Scientist: How does a binder grip a sheet where exposed hydrophobic side chains lie among charged ones, and where backbone groups may need hydrogen-bond partners? That is the problem posed by this DUF5666 domain-containing protein from Actinomadura.

The target sequence is: MKRKDGFHLATWQRGKITAVSATGVTVRSDDGVSWTWTSDGKTRVRKNGEKSSLKGLASGDQVLVAGERSGGTRTARLIRVPKHR

The starting minibinder, of 93 residues, is: DYYEEFYDLMAELIDTFDDYSDEDKEKLKELLRLLIENPVSYYAKSEEEARELARKYAESAPYGGSIFINEGNLFLTIIFIPGEPPQIIMSLN

Computed backbone of the complex, before any changes:
């Protein structure tokens, strides 16, 4: 295995938010895969190009999420709702 | 397109890696760009073979696969798994 220091298991998802909670979001991609992402104080949320928070997110929002995986937990670092078309 | 959106997102994620130097972050971004532009296996025997494999992967993108690049002590892997979004594994050795 790689050294613990410097190891990042990066992961990402493009999809639609199906649930929002105080601690994260669940996103379903077009292929039907659903992942629940845990949010914390380091998670940056942007909606329509502006700084936001989990409270600014809603079911049905199309999103890009990127973060890191450890064991079975996906921790979001970036959540972006692109500008509406 | 899809790959530019992916690159932009992953490059921003790399910037959040506080345990990496600025030099290593930039090296990871360069490796990521190379992988996207030439999605080839670490095991190609030549640049010509690597470019040909990249073209073949682009034609068969619906299949699963993985792309590995090592540059000194940096390790970058992109994993494409059918039925799942793509994943990236990045590390220092």
């Amino acid at each position: 295995m790689k050294r613990k220091d410097g190891f990042h298991l990066a992961t990402w998802q493009r999809g639609k938010i199906t649930a929002v909670s105080a601690t994260g979001v669940t996103v379903r991609s077009d292929d039907g895969v659903s992942w629940t992402w845990t949010s914390d104080g380091k998670t940056r949320v942007r909606k329509n190009g502006e700084k936001s928070s989990l409270k600014g997110l809603a079911s049905g929002d199309q999103v890009l999420v990127a973060g890191e995986r450890s064991g079975g937990t996906r921790t979001a670092r970036l959540i972006r709702v692109p500008k509406h078309r | 397109d899809y790959y530019e959106e992916f690159y932009d997102l992953m490059a921003e994620l790399i910037d959040t890696f506080d345990d990496y130097s600025d030099e290593d972050k930039e090296k990871l971004k360069e490796l990521l760009r190379l992988l996207i532009e030439n999605p080839v296996s670490y095991y190609a025997k030549s640049e010509e073979e690597a470019r040909e494999l990249a073209r073949k992967y682009a034609e068969s993108a619906p299949y699963g696969g993985s792309i590995f690049i090592n540059e000194g002590n940096l390790f970058l892997t992109i994993i494409f798994i059918p039925g799942e979004p793509p994943q990236i594994i990045m590390s220092l050795n």

Colleague: The structures and outcomes here all come from computation, not from an assay. Each step is compared with the parent sequence, meaning the best design so far.

Scientist: Take Y2E, D24E and Q87I. The binder's Tyr2 rests on target Arg14, Asp24 has no steady contact, and Gln87 grazes target Ala10, Thr11 and Trp35. Is this variant an improvement?

Colleague: No, it is predicted to be on par, so the parent stays. The pose shifts, Glu2 loses contact, and Ile87 meets target His8. Gains and losses may cancel.

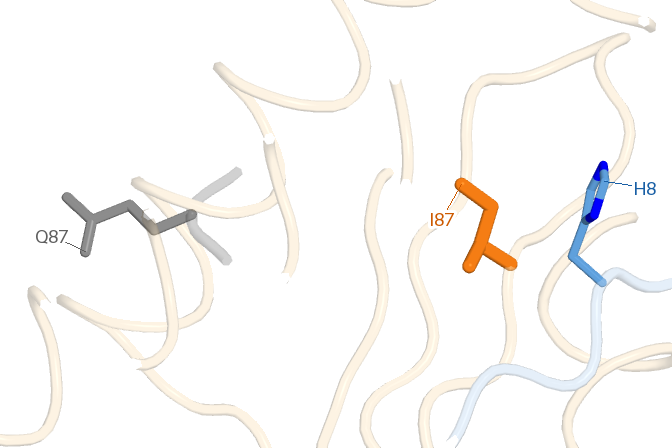
Q87I near target His8, with the old side chain gray, the new one orange and target residues blue. The close-ups each come from a single predicted structure, whose polar contacts are dashed; the text counts only contacts that most of the models share.

Scientist: The binder's Pro85 lies against target Trp35. Does P85V give the target a stronger partner?

Colleague: No, an equivalent one in the prediction. Val85 only brushes target Phe7 in a shifted pose. New salt bridges, from binder Asp18 and Asp19 to target Lys42 and Arg3 respectively, may compensate.

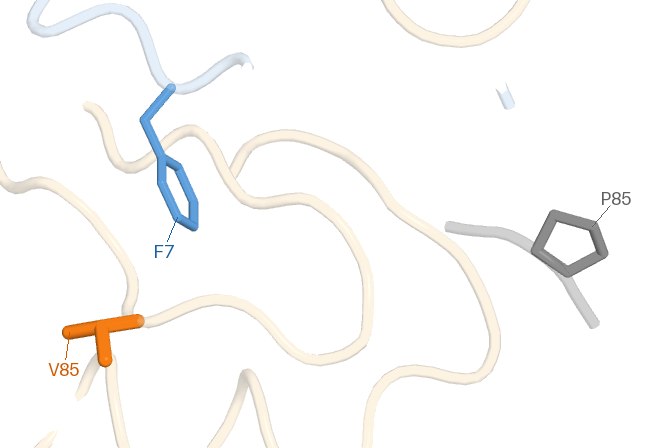
P85V with target Phe7.

Scientist: The binder's Pro86 touches target Trp12 and hydrogen-bonds to it through the backbone. How would you characterise P86E?

Colleague: Neutral: predicted binding is about unaltered. Glu86 merely skims target Gly6 and Phe7, which suggests the proline's contacts are dispensable.

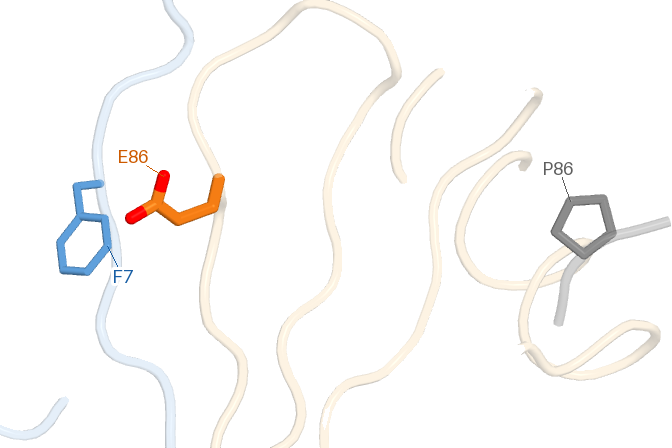
P86E with target Phe7.

Scientist: Ser91, in the binder's fourth strand, contacts target Phe7. Does S91I favour binding or disfavour it?

Colleague: Neither, it seems from the model. Ile91 pairs its backbone with target Ala10 and leans on Trp12, but binder Leu9 leaves target Arg80, perhaps offsetting that.

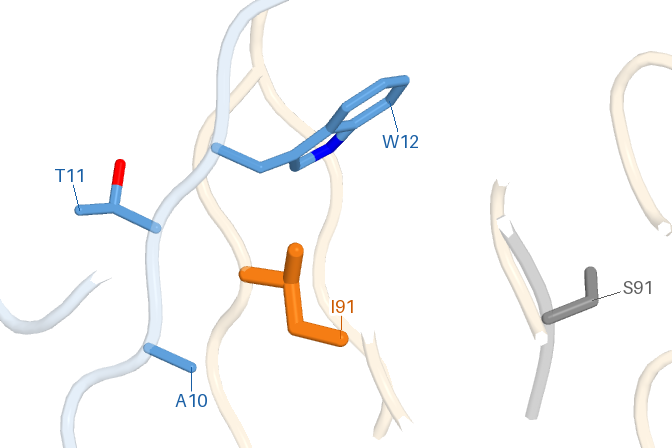
S91I with target Ala10, Thr11 and Trp12.

Scientist: Does the bulkier S91W, replacing that same serine beside target Phe7, hurt binding?

Colleague: No, predicted binding is essentially unchanged. Trp91 also pairs with target Ala10, and touches Thr11 and Trp12. Hydrophobic bulk here apparently buys little.

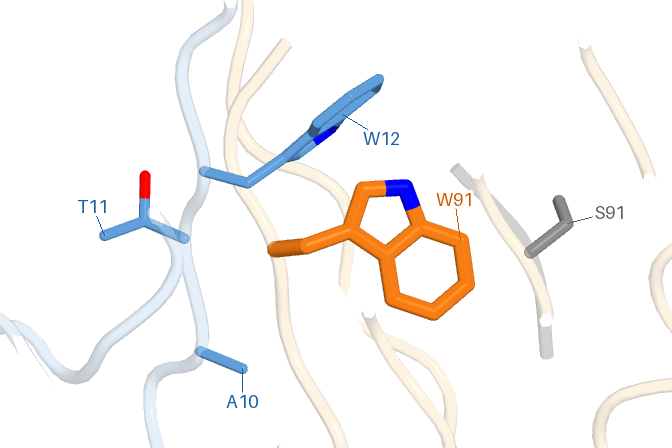
S91W with target Ala10, Thr11 and Trp12.

Scientist: Asp19, in a binder loop, hydrogen-bonds to the target's His8 and Gly6 backbone. Is D19H an improvement?

Colleague: No, it is a predicted step backward. The model cannot place this variant confidently. A small, negative hydrogen-bond acceptor probably suits those partners better than an imidazole ring.

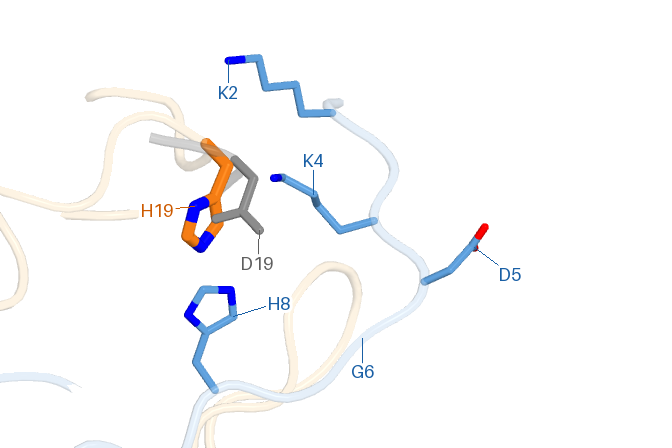
D19H with target Lys4, Asp5, Gly6 and His8.

Scientist: Phe75, in the binder's third strand, has no steady target contact. Does F75K make a stronger partner?

Colleague: No, the computed result is equivalent. Lys75 also stays off the target, which may be why.

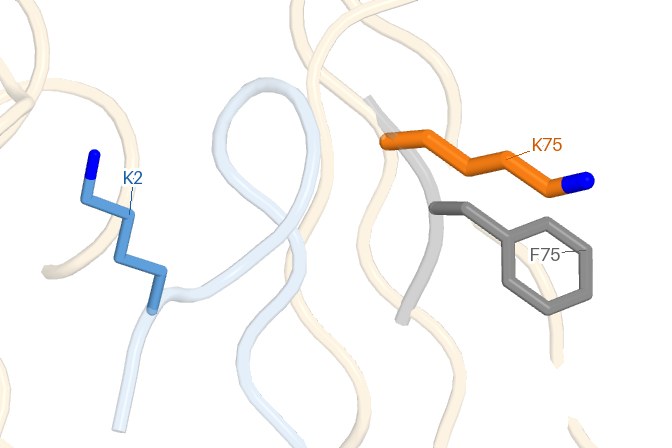
F75K with target Lys2.

Scientist: Glu5, in the binder's first helix, forms a salt bridge with target Arg14 and touches Leu64. Characterise the effect of E5V.

Colleague: Favourable: predicted binding improves, and this becomes the parent sequence. Val5 gives up the salt bridge but keeps target Leu64. A compact nonpolar neighbour may serve that leucine better, and exposed salt bridges often contribute little because water competes for both charges.

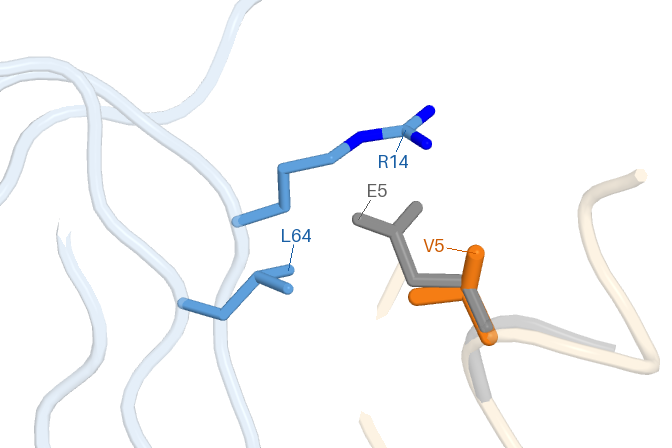
E5V with target Arg14 and Leu64.

Scientist: Further along that helix, Leu13 nestles against target Ala10, Ala66, Gly67 and Arg77. Does L13I favour binding or disfavour it?

Colleague: The prediction disfavours it, and no reliable pose emerges. Isoleucine branches closer to the backbone, so it may fit poorly over these small residues despite having the same volume.

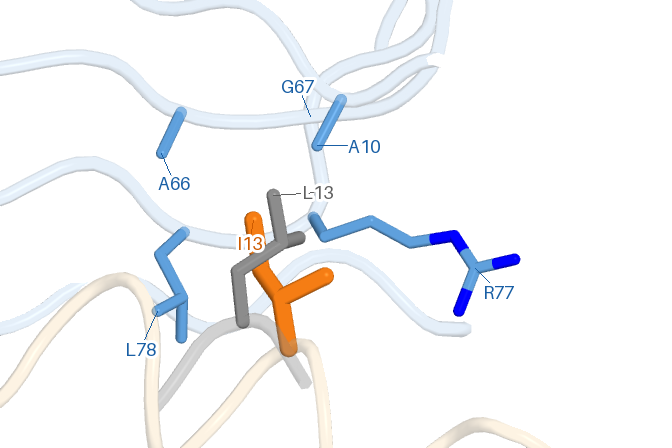
L13I with target Ala10, Ala66, Gly67 and Arg77.

Scientist: In the present parent, binder Pro85 has no steady contact, Met90 touches target Leu9 and pairs with the Ala10 backbone, and binder Leu92 meets target Trp35. Do P85F, M90P and L92N together hurt binding?

Colleague: Yes, they hurt predicted binding. The pose shifts and none of the new residues holds the target. Proline lacks the amide hydrogen used in strand pairing, a plausible cause, though its effect is not isolated.

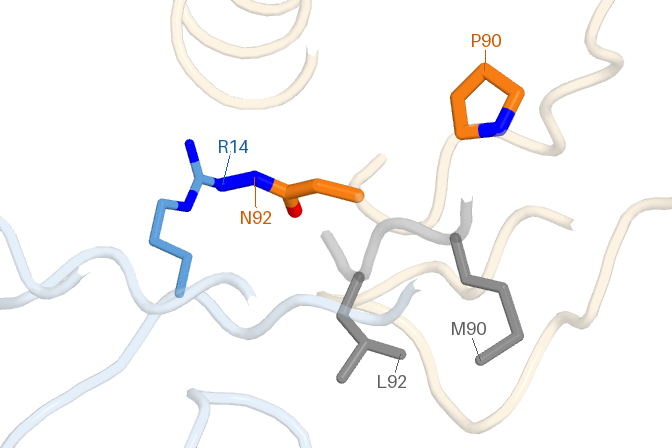
M90P and L92N with target Arg14.

Scientist: On the binder's helix, Val5 touches target Leu64, Met10 touches target Trp12, and Glu12 meets target Leu78 while bridging to Arg80. Is V5M with M10V and E12Y an improvement?

Colleague: No, it is a large predicted step backward, with no trustworthy pose. Altered packing or the loss of the negative charge could be responsible; the substitutions cannot be separated.

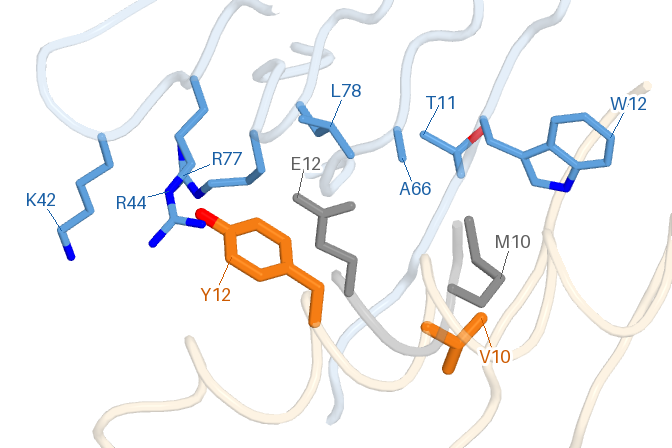
E12Y and M10V with target Trp12, Arg44, Arg77 and Leu78.

Scientist: Binder Phe17 lies on target His8 and Glu68, binder Arg51 on target Phe7, and binder Ile88 on target Phe7 and Leu9. Do F17I, R51D and I88L make a stronger partner?

Colleague: No, a far weaker one is predicted, and its placement is uncertain. Reshaping two hydrophobic contacts while reversing a charge may disturb too much at once.

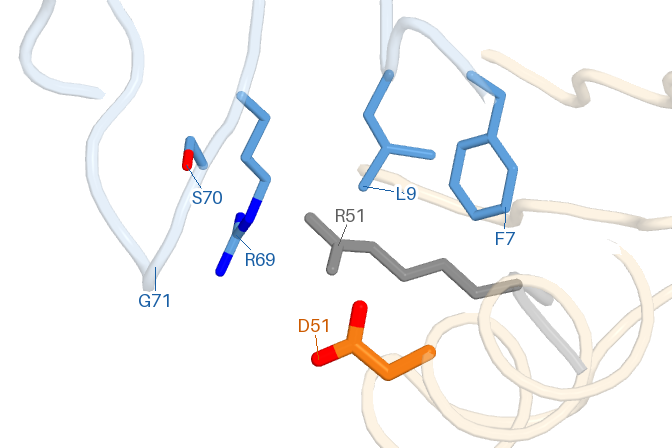
R51D with target Phe7, Leu9 and Arg69.

Scientist: Characterise F17Y with N73F and L76M. Of these binder residues, only Phe17 steadily touches the target, at His8 and Glu68.

Colleague: Unfavourable: modelled binding suffers. The pose shifts, yet Tyr17 keeps both partners and the other two remain off the target, so the contacts do not explain the loss.

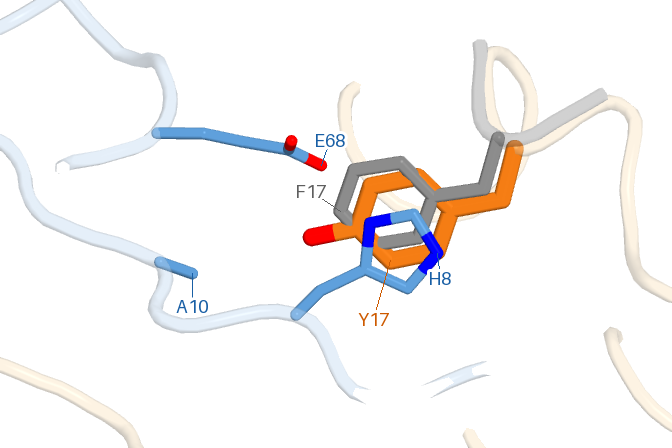
F17Y with target His8, Ala10 and Glu68.

Scientist: The binder's loop residue Asp18 only grazes target Lys42. Does D18Y favour binding or disfavour it?

Colleague: It disfavours predicted binding, leaving no dependable pose. So faint a contact explains little, though the negative charge may suit this basic surface or support the loop's shape.

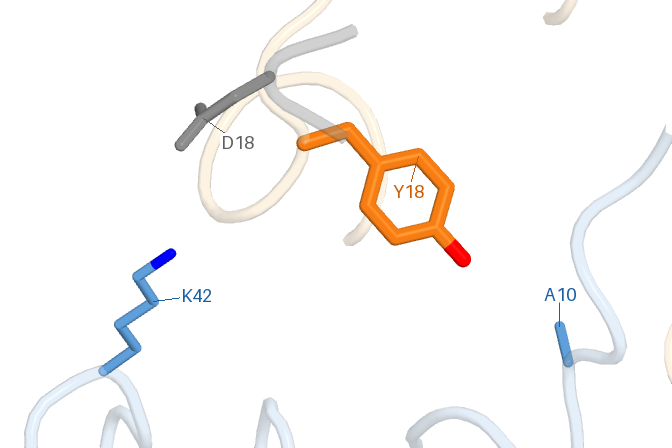
D18Y with target Ala10 and Lys42.

Scientist: Where the binder's fourth strand begins, Glu84 has no steady contact, Pro86 rests on target Phe7, and Gln87 brushes target Gly6 and Phe7. Do E84V, P86A and Q87F hurt binding?

Colleague: No, they help predicted binding greatly, and all three enter the parent sequence. In a shifted pose, Ala86 pairs its backbone with target Gly6 and His8, Phe87 covers target His8 and Ala10, and Val84 skims target Arg3. Binder Met90 gains a backbone hydrogen bond to target Thr11. Better strand pairing with aromatic packing is a likely reason, but no single substitution earns the credit, and removing the proline through P86E was neutral.

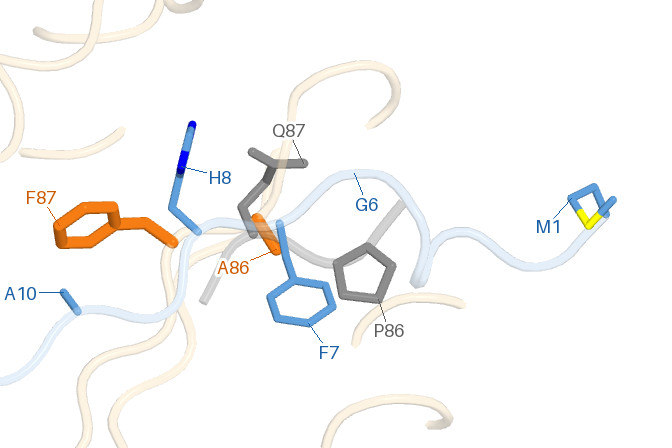
P86A and Q87F with target Gly6, Phe7, His8 and Ala10.

Scientist: Binder Ile88 now sits against target Phe7 and Leu9, and pairs its backbone with His8 and Ala10. Is I88A an improvement?

Colleague: No, the prediction is a large step backward. Ala88 keeps the backbone bonds but loses the packing, and binder Thr16 loses its hydrogen bonds to target Arg77. Strand pairing apparently needs hydrophobic support here.

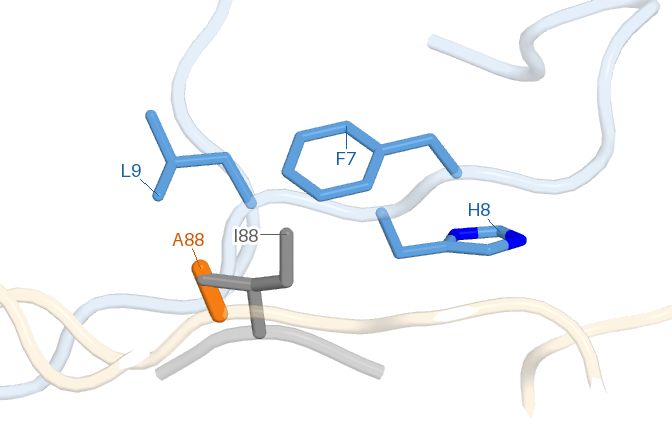
I88A with target Phe7, His8 and Leu9.

Scientist: Binder Phe6 touches target Trp12, binder Tyr20 touches target His8, and binder Ala86 pairs with target Gly6 and His8. Do F6Y, Y20Q and A86T give a stronger partner?

Colleague: No, a much weaker one in the model. The pose moves: Tyr6 loses contact, Gln20 just reaches target Lys4, and Thr86 only grazes its former partners. Lost aromatic packing and lost pairing could both contribute.

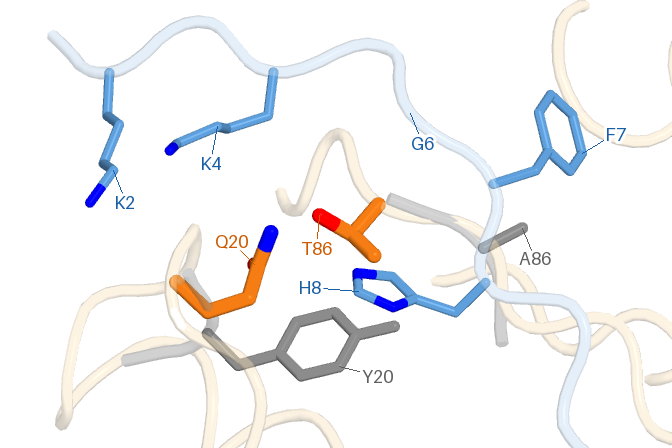
A86T and Y20Q with target Lys4, Gly6, Phe7 and His8.

Scientist: Binder Leu13 now contacts target Ala66, Gly67 and Arg77. Characterise the effect of L13W.

Colleague: Strongly unfavourable: predicted binding suffers badly. Trp13 adds target Ala10 and Glu68, but the pose shifts, binder Leu9 leaves target Arg80, and binder Thr16 loses its bonds to target Arg77. Together with L13I, this suggests that leucine's shape matters more than extra contact.

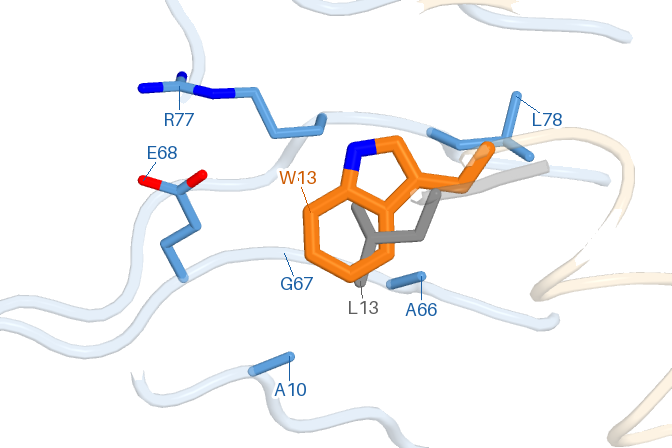
L13W with target Ala10, Ala66, Gly67, Glu68 and Arg77.

Scientist: Tyr63, in a binder loop, has no steady target contact. Does Y63E hurt binding?

Colleague: No, it helps in the prediction and is kept. Glu63 has no steady contact either, so the contacts offer no explanation. Long-range attraction to the positively charged target is only a possibility.

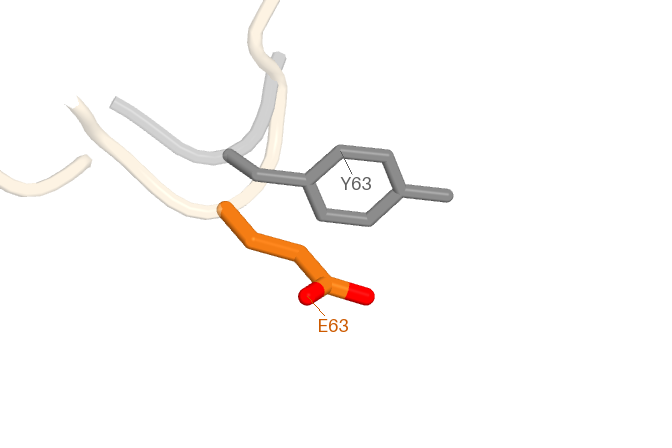
Y63E, with no target residue close enough to be drawn.

Scientist: Which design comes out best overall?

Colleague: The one carrying E5V, Y63E, E84V, P86A and Q87F. It is predicted to bind far better than the start, with a confidently modelled interface.

Its sequence is: DYYEVFYDLMAELIDTFDDYSDEDKEKLKELLRLLIENPVSYYAKSEEEARELARKYAESAPEGGSIFINEGNLFLTIIFIPGVPAFIIMSLN

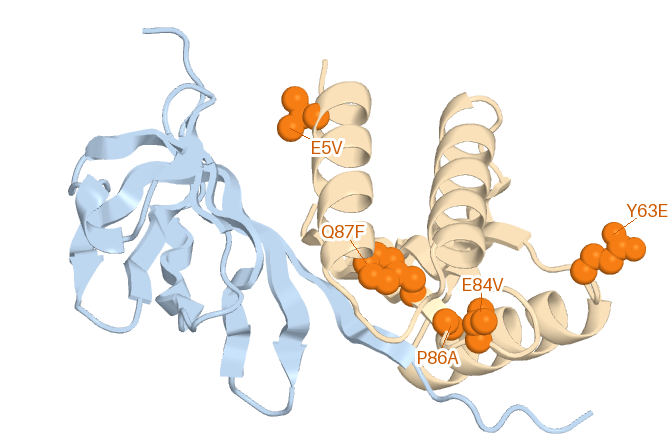
The whole final complex, with the target pale blue, the binder pale orange and side chains that differ from the start as orange spheres.

Scientist: So what does this target want from a binder?

Colleague: The predictions favour a strand and a helix working together. The binder's strand pairs through Ala86, Ile88 and Met90 with the target's backbone at Gly6, His8 and Ala10. Side chains back up that pairing, with aromatic Phe87 over target His8 and Ala10, and a substantial hydrophobic residue at binder position 88 against target Phe7 and Leu9.

On the helix, they favour compact, nonpolar Val5 against target Leu64, hydrophobic Phe6, Leu9 and Met10 around target Trp12, and leucine at position 13 over target Ala66. Polar contacts complete the interface: binder Glu12 bridges to target Arg46 and Arg80, binder Thr16 bonds to target Arg77, and binder Asp19 bonds to target His8, which binder Phe17 and Tyr20 also flank. Acidic residues are preferred at binder positions 18 and 63, for less clear reasons.

The predictions argue against trimming the binder's Ile88, rebranching or enlarging Leu13, and putting rings in place of Asp18 or Asp19. Proline within the pairing strand also looks unwise, though that evidence comes only from combined substitutions.